Mutational analysis of a minibinder against L-2,4-diaminobutyric acid acetyltransferase

The starting design is a helical minibinder of 64 residues that rests on its target, L-2,4-diaminobutyric acid acetyltransferase from Actinomycetota, mainly through its second and fourth helices. All structures and changes in binding described here are computed, and none has been checked by experiment.

Target sequence: MPGQHTIAPPVLADAAALWRLARDSRTLDLNSPYAYALWCRDFAGTSVVAKAEGRIIGFVTGYRRPSSPDVAMVWLVAVDPSQRRKNLAAAMLDDLVARLVRDGVRYLETTIAPGNDASIRLFASFATRWNAPVGRTGFLAPSDFPSEVGAHEPEELYRIGPLAHDNVHATVRMRA

Starting design: QDDDDDDEAFAALERYLGRRLFRRLRDVLRRKYGLDDDDIFYIFIYLIKNYSPAEIDEIADKLE

Predicted structure:
Amino acid sequence: MPGQHTIAPPVLADAAALWRLARDSRTLDLNSPYAYALWCRDFAGTSVVAKAEGRIIGFVTGYRRPSSPDVAMVWLVAVDPSQRRKNLAAAMLDDLVARLVRDGVRYLETTIAPGNDASIRLFASFATRWNAPVGRTGFLAPSDFPSEVGAHEPEELYRIGPLAHDNVHATVRMRA
Amino acid sequence: QDDDDDDEAFAALERYLGRRLFRRLRDVLRRKYGLDDDDIFYIFIYLIKNYSPAEIDEIADKLE
Repeated sequence: MPGQHTIAPPVLADAAALWRLARDSRTLDLNSPYAYALWCRDFAGTSVVAKAEGRIIGFVTGYRRPSSPDVAMVWLVAVDPSQRRKNLAAAMLDDLVARLVRDGVRYLETTIAPGNDASIRLFASFATRWNAPVGRTGFLAPSDFPSEVGAHEPEELYRIGPLAHDNVHATVRMRA
Repeated sequence: QDDDDDDEAFAALERYLGRRLFRRLRDVLRRKYGLDDDDIFYIFIYLIKNYSPAEIDEIADKLE
């Protein structure tokens, strides 16, 4: 059936499949498969995988800010090419954030390069579905981000929130 | 519960990078660059996404 899939936190056994999906996307720099084991085991609580017929077709990884645990950062979204334009990334993001909001998260953050229109649209659409403001806040100032760490295109920090699980769409909210 | 998750997350990065490299990076980012723990954590995630541990060790040398 079209769109039939499950979305759940990853388990350690998923790590190799996530690595292969990242490799096959051709848009991600690869790390060792061990780095994906780190994400599947130690960051499972802030991540999801999507599976169809036992095959992993997408994932989202994230973490909660150590000093501000009501803020969740999403840092990697990947979708199998066969699933593009089927709203899988949006479905994974909604599933993840619904769980995180129940667990005390009030803001979703991500960094997006200015030319990454697909990510900008994904998170703008998310904010609309969740009826949540979008802010672009200062990320590490150029003087605060050591040049030795990277020479990549500057990214902007997007903050979406406050989020509330009982206020996903204001038009469907029932009167008390 | 949330505090335990945060402590576990930094501990996970330490296990991945090894204690020596983790402490070198955290200390230089904190002391030389004045970054708080949220910014330090982001930089660790950035490094792990983009570099091998050996490359991260070389970056730490350059930061010091």

Helix 4 of the binder lies across the target's Tyr63 and Trp75, reaching the Arg65–Ser68 loop on one side and the Phe139–His152 stretch on the other. Helix 2 meets the target helix bearing Tyr34 and Asp42, while helix 5 leans on the target's Pro146, Glu148 and Val149. Each step mutates the binder and is compared with the best design so far.

Step 1. The mutations are p.Tyr16Phe, at a residue touching target Tyr34 and Ala35, and p.Ile45Leu, at one touching target Tyr63 and Trp75. The modelled interaction gets much stronger, and both are carried forward. Each keeps its neighbours and adds one: target Leu38 for Phe16, and target Trp39 for Leu45. Closer nonpolar packing is the likely cause, although this step cannot divide the credit.

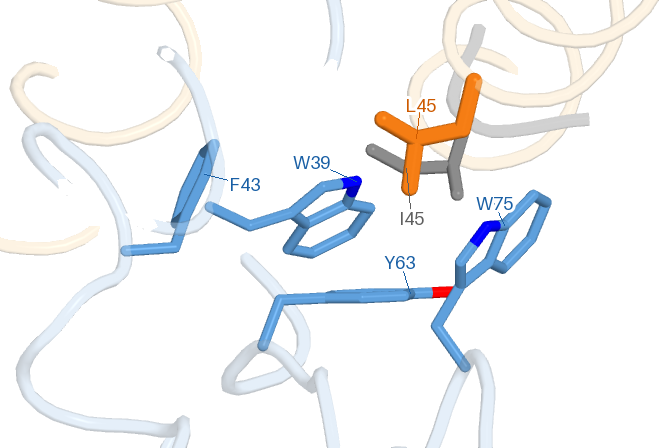
Mutation p.Ile45Leu with target Trp39, Phe43, Tyr63 and Trp75; close-ups show the old side chain in gray, the new one in orange and target residues in blue. Here and below, any dashes link polar atoms that lie close in one sampled model; the text goes by what most predictions agree on, which may be fewer bonds.

Step 2. Here p.Phe10Met changes a contact with target Pro66, and p.Tyr46Glu replaces a ring lying against target Phe145, Val149 and His152. The design ranks far lower. Met10 still meets Pro66, but Glu46 loses the ring's partners and only grazes target Trp75. A short, charged side chain probably cannot cover this largely nonpolar patch.

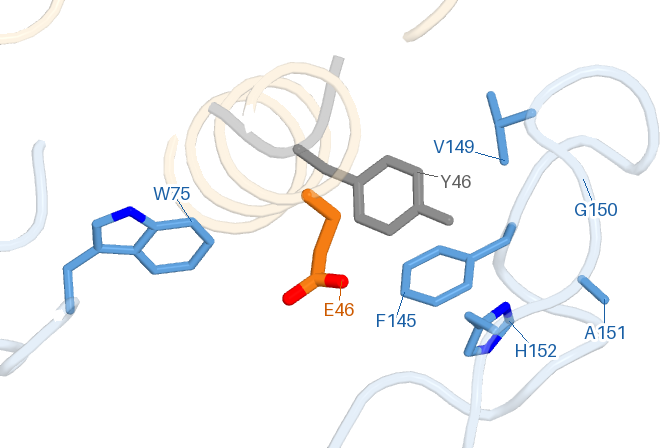
Mutation p.Tyr46Glu with target Trp75, Phe145, Val149 and His152.

Step 3. The reversal p.Phe16Tyr, beside target Tyr34, Ala35 and Leu38, is paired with p.Asp37Asn, which only skims target Pro66 and Ser67. Predicted binding is essentially unchanged, and neither is kept. Tyr16 gives up Leu38, and Asn37 remains peripheral. Either ring seems acceptable at position 16, which suggests, without proving, that Leu45 supplied most of the earlier gain.

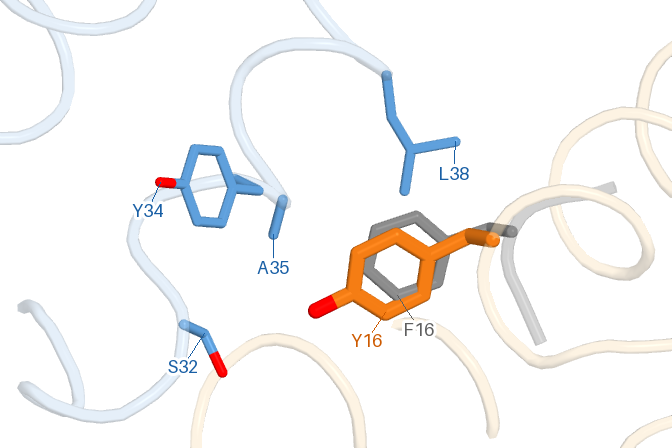
Mutation p.Phe16Tyr with target Tyr34, Ala35 and Leu38.

Step 4. Binder Asp6 rests on target Pro66, and binder Tyr51 both contacts target Val149 and hydrogen-bonds to its backbone. With p.Asp6Tyr and p.Tyr51Phe, the design is expected to be a weaker binder. Tyr6 retains Pro66, whereas Phe51 only brushes target Asn31 and Val149. The missing hydroxyl, which apparently tethered the ring to that loop, is the likelier cause.

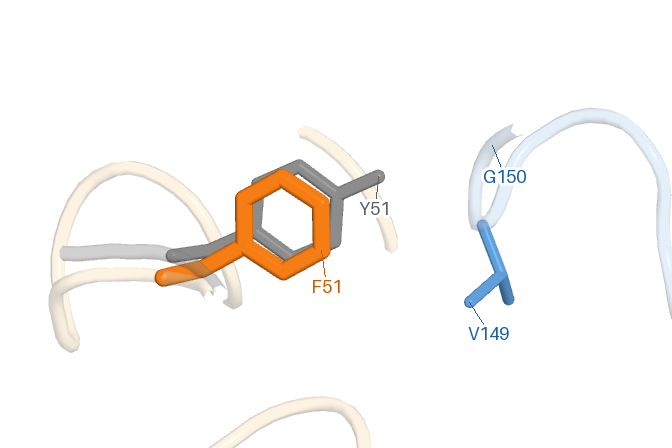
Mutation p.Tyr51Phe with target Val149 and Gly150.

Step 5. Mutation p.Asp38Ser replaces a residue that forms a salt bridge with target Arg65 and hydrogen bonds with target Ser67, while p.Lys62Asn alters a neighbour of target Glu148. The pair is predicted to impair binding. Asn62 stays against Glu148, but Ser38 manages only a hydrogen bond to the target's Pro66 backbone. A neutral hydroxyl seems a poor substitute for the carboxylate, though losing a positive charge near Glu148 may also matter.

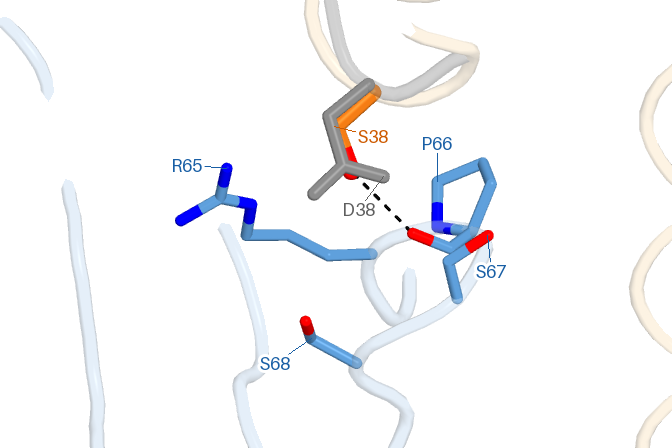
Mutation p.Asp38Ser with target Arg65, Pro66, Ser67 and Ser68.

Step 6. Two acids enter: p.Ala9Asp against target Phe43, and p.Leu45Glu against target Trp39, Tyr63 and Trp75. The modelled interaction gets weaker. The binder adopts a different pose, in which neither new residue holds a lasting contact. The cost of burying charge against aromatic rings plausibly drives it away from its former position.

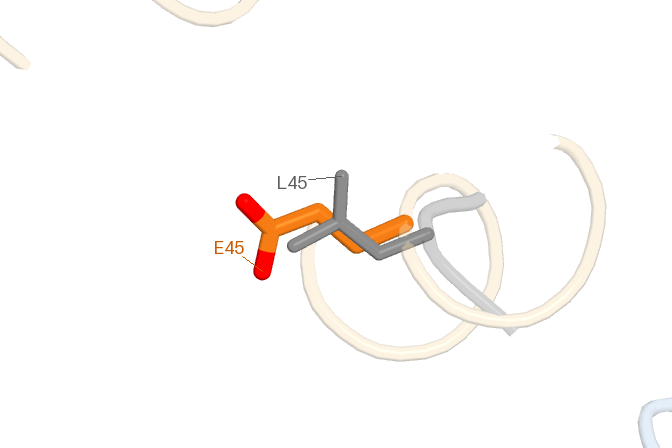
Mutation p.Leu45Glu, with the old binder overlaid on the new pose and no target residue near enough to draw.

Step 7. This step combines p.Ala9Val, next to target Phe43, with p.Phe41Leu, whose original ring touches target Phe43, Tyr63 and Pro66. It ranks lower. Val9 keeps its contact, while Leu41 loses Phe43, and binder Lys49 parts from target Trp75. Altered side-chain shapes may shift the helices, but the contacts do not identify which mutation is responsible.

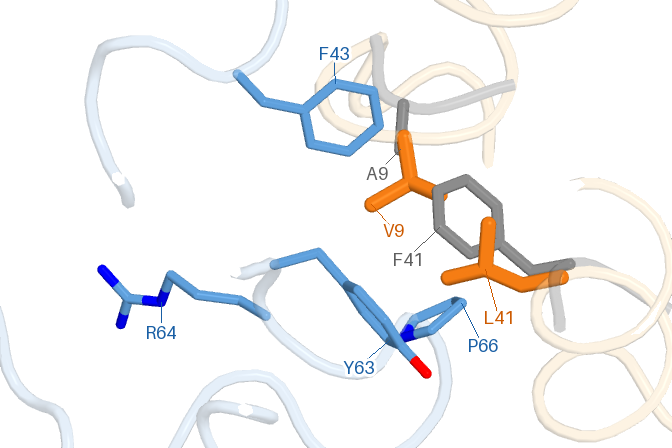
Mutations p.Phe41Leu and p.Ala9Val with target Phe43, Tyr63, Arg64 and Pro66.

Step 8. Binder Ile43 touches target Phe145 and Val149, and binder Leu47 also touches Val149. After p.Ile43Ala and p.Leu47Ile, the design ranks about the same and is not adopted. Ala43 retains only Phe145, and Ile47 still covers Val149. These positions appear to tolerate some variation in nonpolar shape.

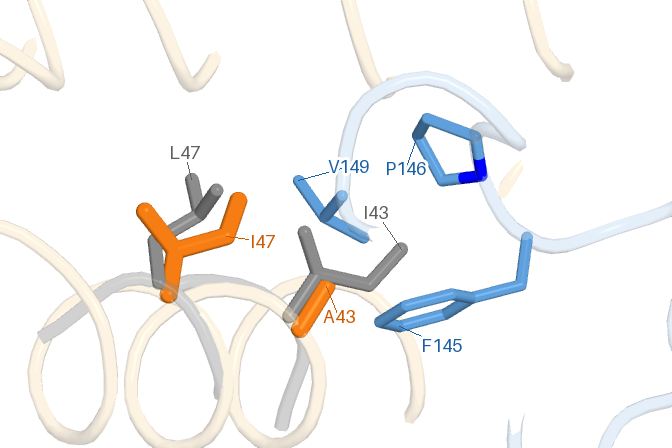
Mutations p.Ile43Ala and p.Leu47Ile with target Phe145, Pro146 and Val149.

Step 9. Mutations p.Leu13Ala and p.Phe16Ile shrink two helix 2 residues that share target Leu38, with Phe16 also meeting target Tyr34 and Ala35. Together they are predicted to impair binding severely. No reliable placement of the binder emerges, so new contacts cannot be read. Removing so much nonpolar bulk may leave the target helix without a matching surface.

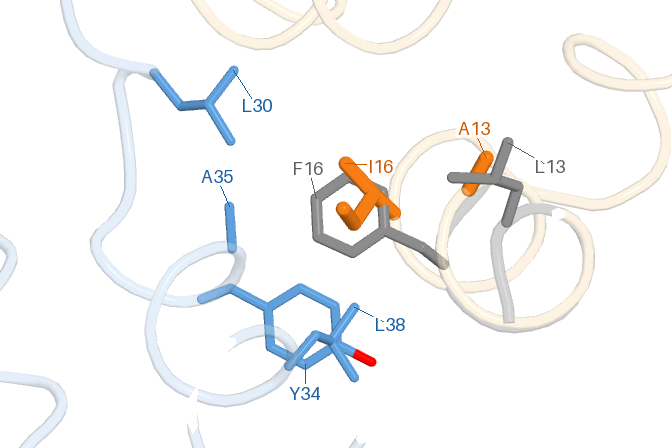
Mutations p.Phe16Ile and p.Leu13Ala with target Tyr34, Ala35 and Leu38.

Step 10. Mutation p.Lys49Pro replaces a contact with target Leu28 and Trp75, and p.Tyr51Leu replaces the hydrogen-bond donor to the target's Val149 backbone. A much weaker binder is expected. The model cannot settle on an arrangement of the complex. Proline may distort the end of helix 4, and leucine cannot make the hydrogen bond, so either could contribute.

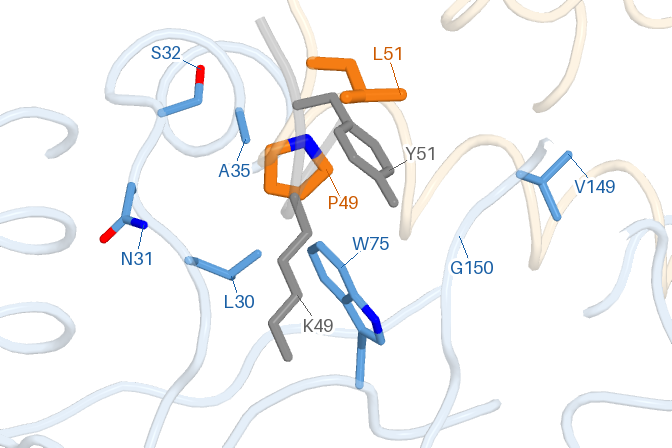
Mutations p.Lys49Pro and p.Tyr51Leu with target Asn31, Trp75, Val149 and Gly150.

Step 11. Next come p.Phe10Glu, on target Pro66, and p.Tyr42His, at a ring that contacts target Trp75, Phe139 and Leu140 and hydrogen-bonds to target His152. The design ranks far lower, and its position on the target is uncertain. Histidine is smaller and more polar than tyrosine, and glutamate covers proline poorly, so both sites probably lose nonpolar contact.

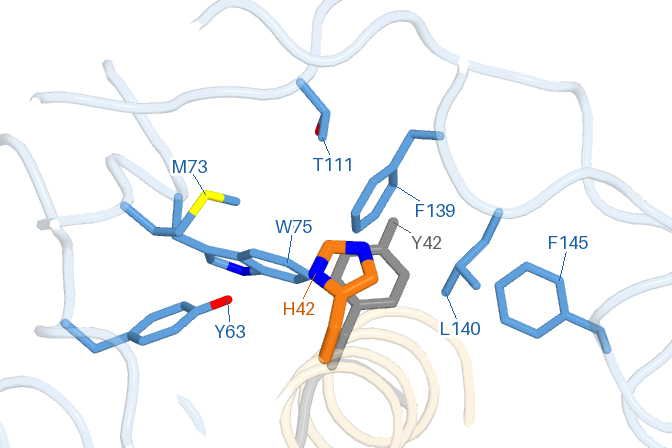
Mutation p.Tyr42His with target Tyr63, Trp75, Phe139 and Leu140.

Step 12. Mutation p.Phe16Met changes the ring on target Tyr34, Ala35 and Leu38, and p.Phe41Tyr adds a hydroxyl to the ring on target Phe43, Tyr63 and Pro66. The modelled interaction gets much weaker. Met16 reaches only Leu38, and Tyr41 loses Phe43. Position 16 may need a broad ring, and position 41 may lack room for a longer one, but the effects are not separated.

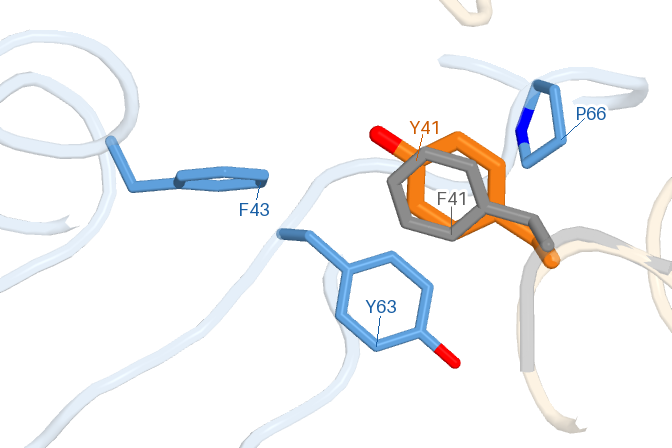
Mutation p.Phe41Tyr with target Phe43, Tyr63 and Pro66.

Step 13. The pair p.Phe16Val and p.Tyr42Trp alters the residue on the target's Tyr34–Leu38 helix and the one among target Trp75, Phe139, Leu140 and His152. It is predicted to impair binding. Val16 scarcely reaches Leu38, whereas Trp42 adds target Phe145 but lacks the His152 hydrogen bond. Since that bond also vanished in step 3 without evident cost, lost packing at position 16 is the more plausible explanation.

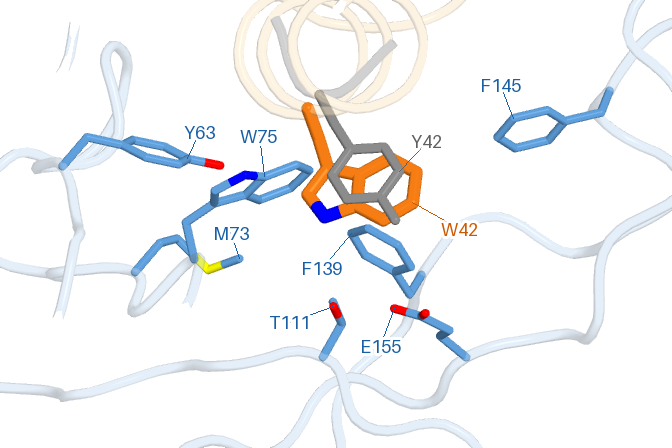
Mutation p.Tyr42Trp with target Trp75, Phe139 and Phe145.

Step 14. Mutation p.Asp7Ser changes a loop residue with no persistent contact, and p.Phe41Thr replaces the ring against target Phe43, Tyr63 and Pro66. The design is expected to be a stronger binder, and both mutations are carried forward. Thr41 keeps Tyr63 and Pro66, binder Ser7 and Ala9 now reach Pro66, and binder Tyr42 settles against target Phe145 and His152. A compact residue may let the binder sit closer, with a benefit that leucine did not show. Thr41 also gives up Phe43, so that contact appears dispensable.

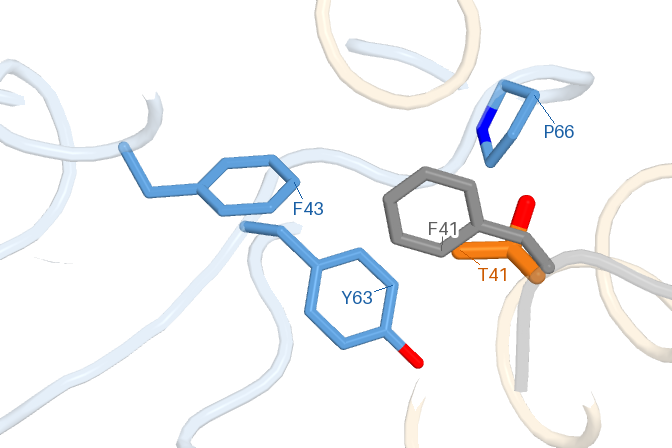
Mutation p.Phe41Thr with target Phe43, Tyr63 and Pro66.

Step 15. Lysines are introduced by p.Asn50Lys and p.Pro53Lys, where neither original residue holds a regular contact. Predicted binding hardly moves, and the best design so far stands. Lys50 just reaches target Ala151, and Lys53 target Tyr34. Both presumably remain mostly in solvent.

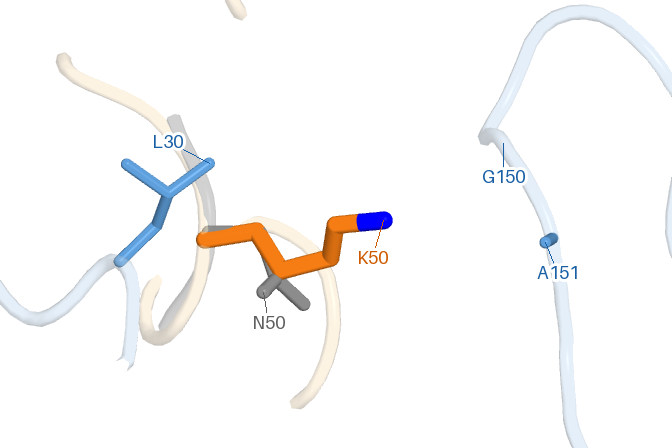
Mutation p.Asn50Lys with target Leu30, Gly150 and Ala151.

Step 16. The reversal p.Thr41Phe, at the contact with target Tyr63 and Pro66, accompanies p.Asn50Lys at the edge of the interface. This combination ranks lower. Phe41 regains target Phe43, but binder Ala9 leaves Pro66 and binder Ile48 leaves target Ala35. Lys50 again makes only glancing contacts and seemed harmless before, so the ring is probably responsible, perhaps by propping the surfaces apart.

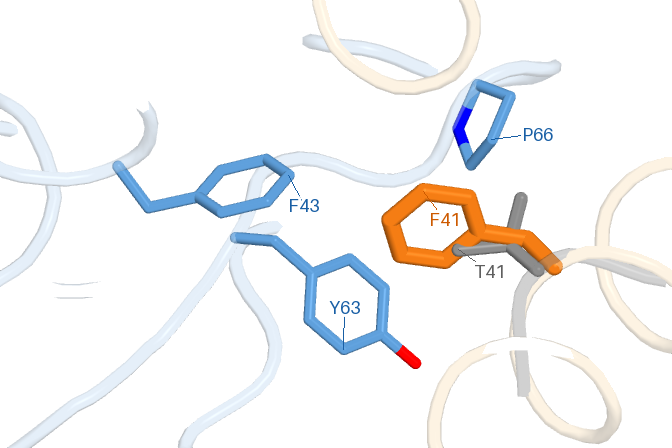
Mutation p.Thr41Phe with target Phe43, Tyr63 and Pro66.

Step 17. Now p.Thr41Phe, beside target Tyr63 and Pro66, is joined by p.Ile43Ala, which trims a residue on target Leu140, Phe145 and Val149. The modelled interaction gets weaker. Phe41 recovers target Phe43, Ala43 keeps only Phe145, and binder Ser7 and Ala9 both lose Pro66. As Ala43 was tolerated in step 8, this again points to threonine as the more favorable residue at position 41.

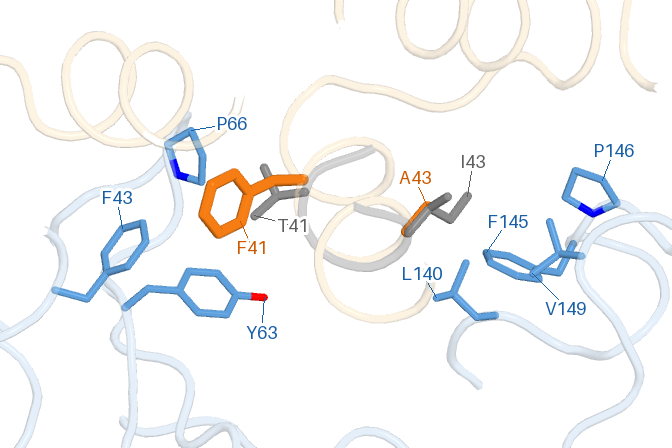
Mutations p.Thr41Phe and p.Ile43Ala with target Phe43, Tyr63, Pro66, Leu140, Phe145 and Val149.

Step 18. Mutation p.Ala12Arg enlarges a residue against target Asp42 and Phe43, and p.Leu29Phe enlarges one that lightly touches target Pro146. The pair is predicted to impair binding. Yet Arg12 adds a hydrogen bond to the Asp42 backbone, and Phe29 rests on target Pro146 and Val149. Binder Arg15 now lies near the like-charged target Arg41, and binder Ala9 loses target Pro66, so repulsion or crowding may outweigh the added contacts.

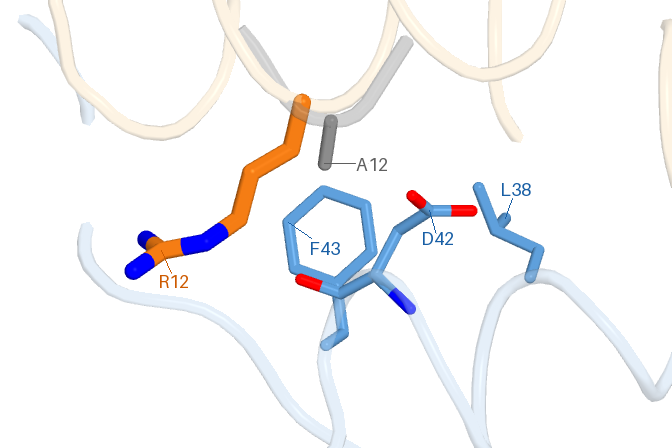
Mutation p.Ala12Arg with target Leu38, Asp42 and Phe43.

The best design overall comes from step 14 and carries p.Asp7Ser, p.Tyr16Phe, p.Phe41Thr and p.Ile45Leu. It ranks far higher than the starting design, and its interface is modelled with confidence.

Final design: QDDDDDSEAFAALERFLGRRLFRRLRDVLRRKYGLDDDDITYIFLYLIKNYSPAEIDEIADKLE

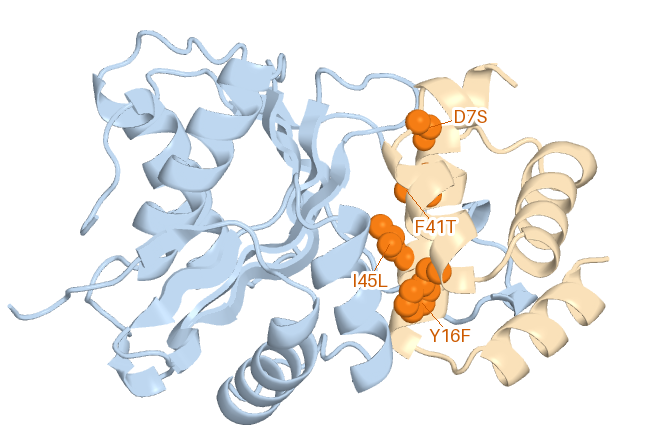
The final complex, with the target in pale blue, the binder in pale orange and side chains that differ from the start as orange spheres.

The predictions favor a binder anchored by helix 4, although paired mutations make individual assignments inferences. They favor leucine at position 45 against target Trp39, Tyr63 and Trp75, and a compact threonine at 41 against target Tyr63 and Pro66. Tyrosines at 42 and 46 suit the nonpolar surface around target Phe139, Phe145 and Val149. On helix 2, an aromatic ring at 16 covers the target's Tyr34–Leu38 helix, with Phe10 resting on target Pro66. The preferred polar anchors are binder Asp38, paired with target Arg65 and Ser67, and binder Tyr51, bonded to the target's Val149 backbone. Positions 37, 43, 47, 50 and 53 appear more permissive. The predictions argue against acids on the nonpolar patches, nonaromatic residues at 16, histidine at 42, large rings at 41, proline in helix 4, and bulk added at 12 and 29 together.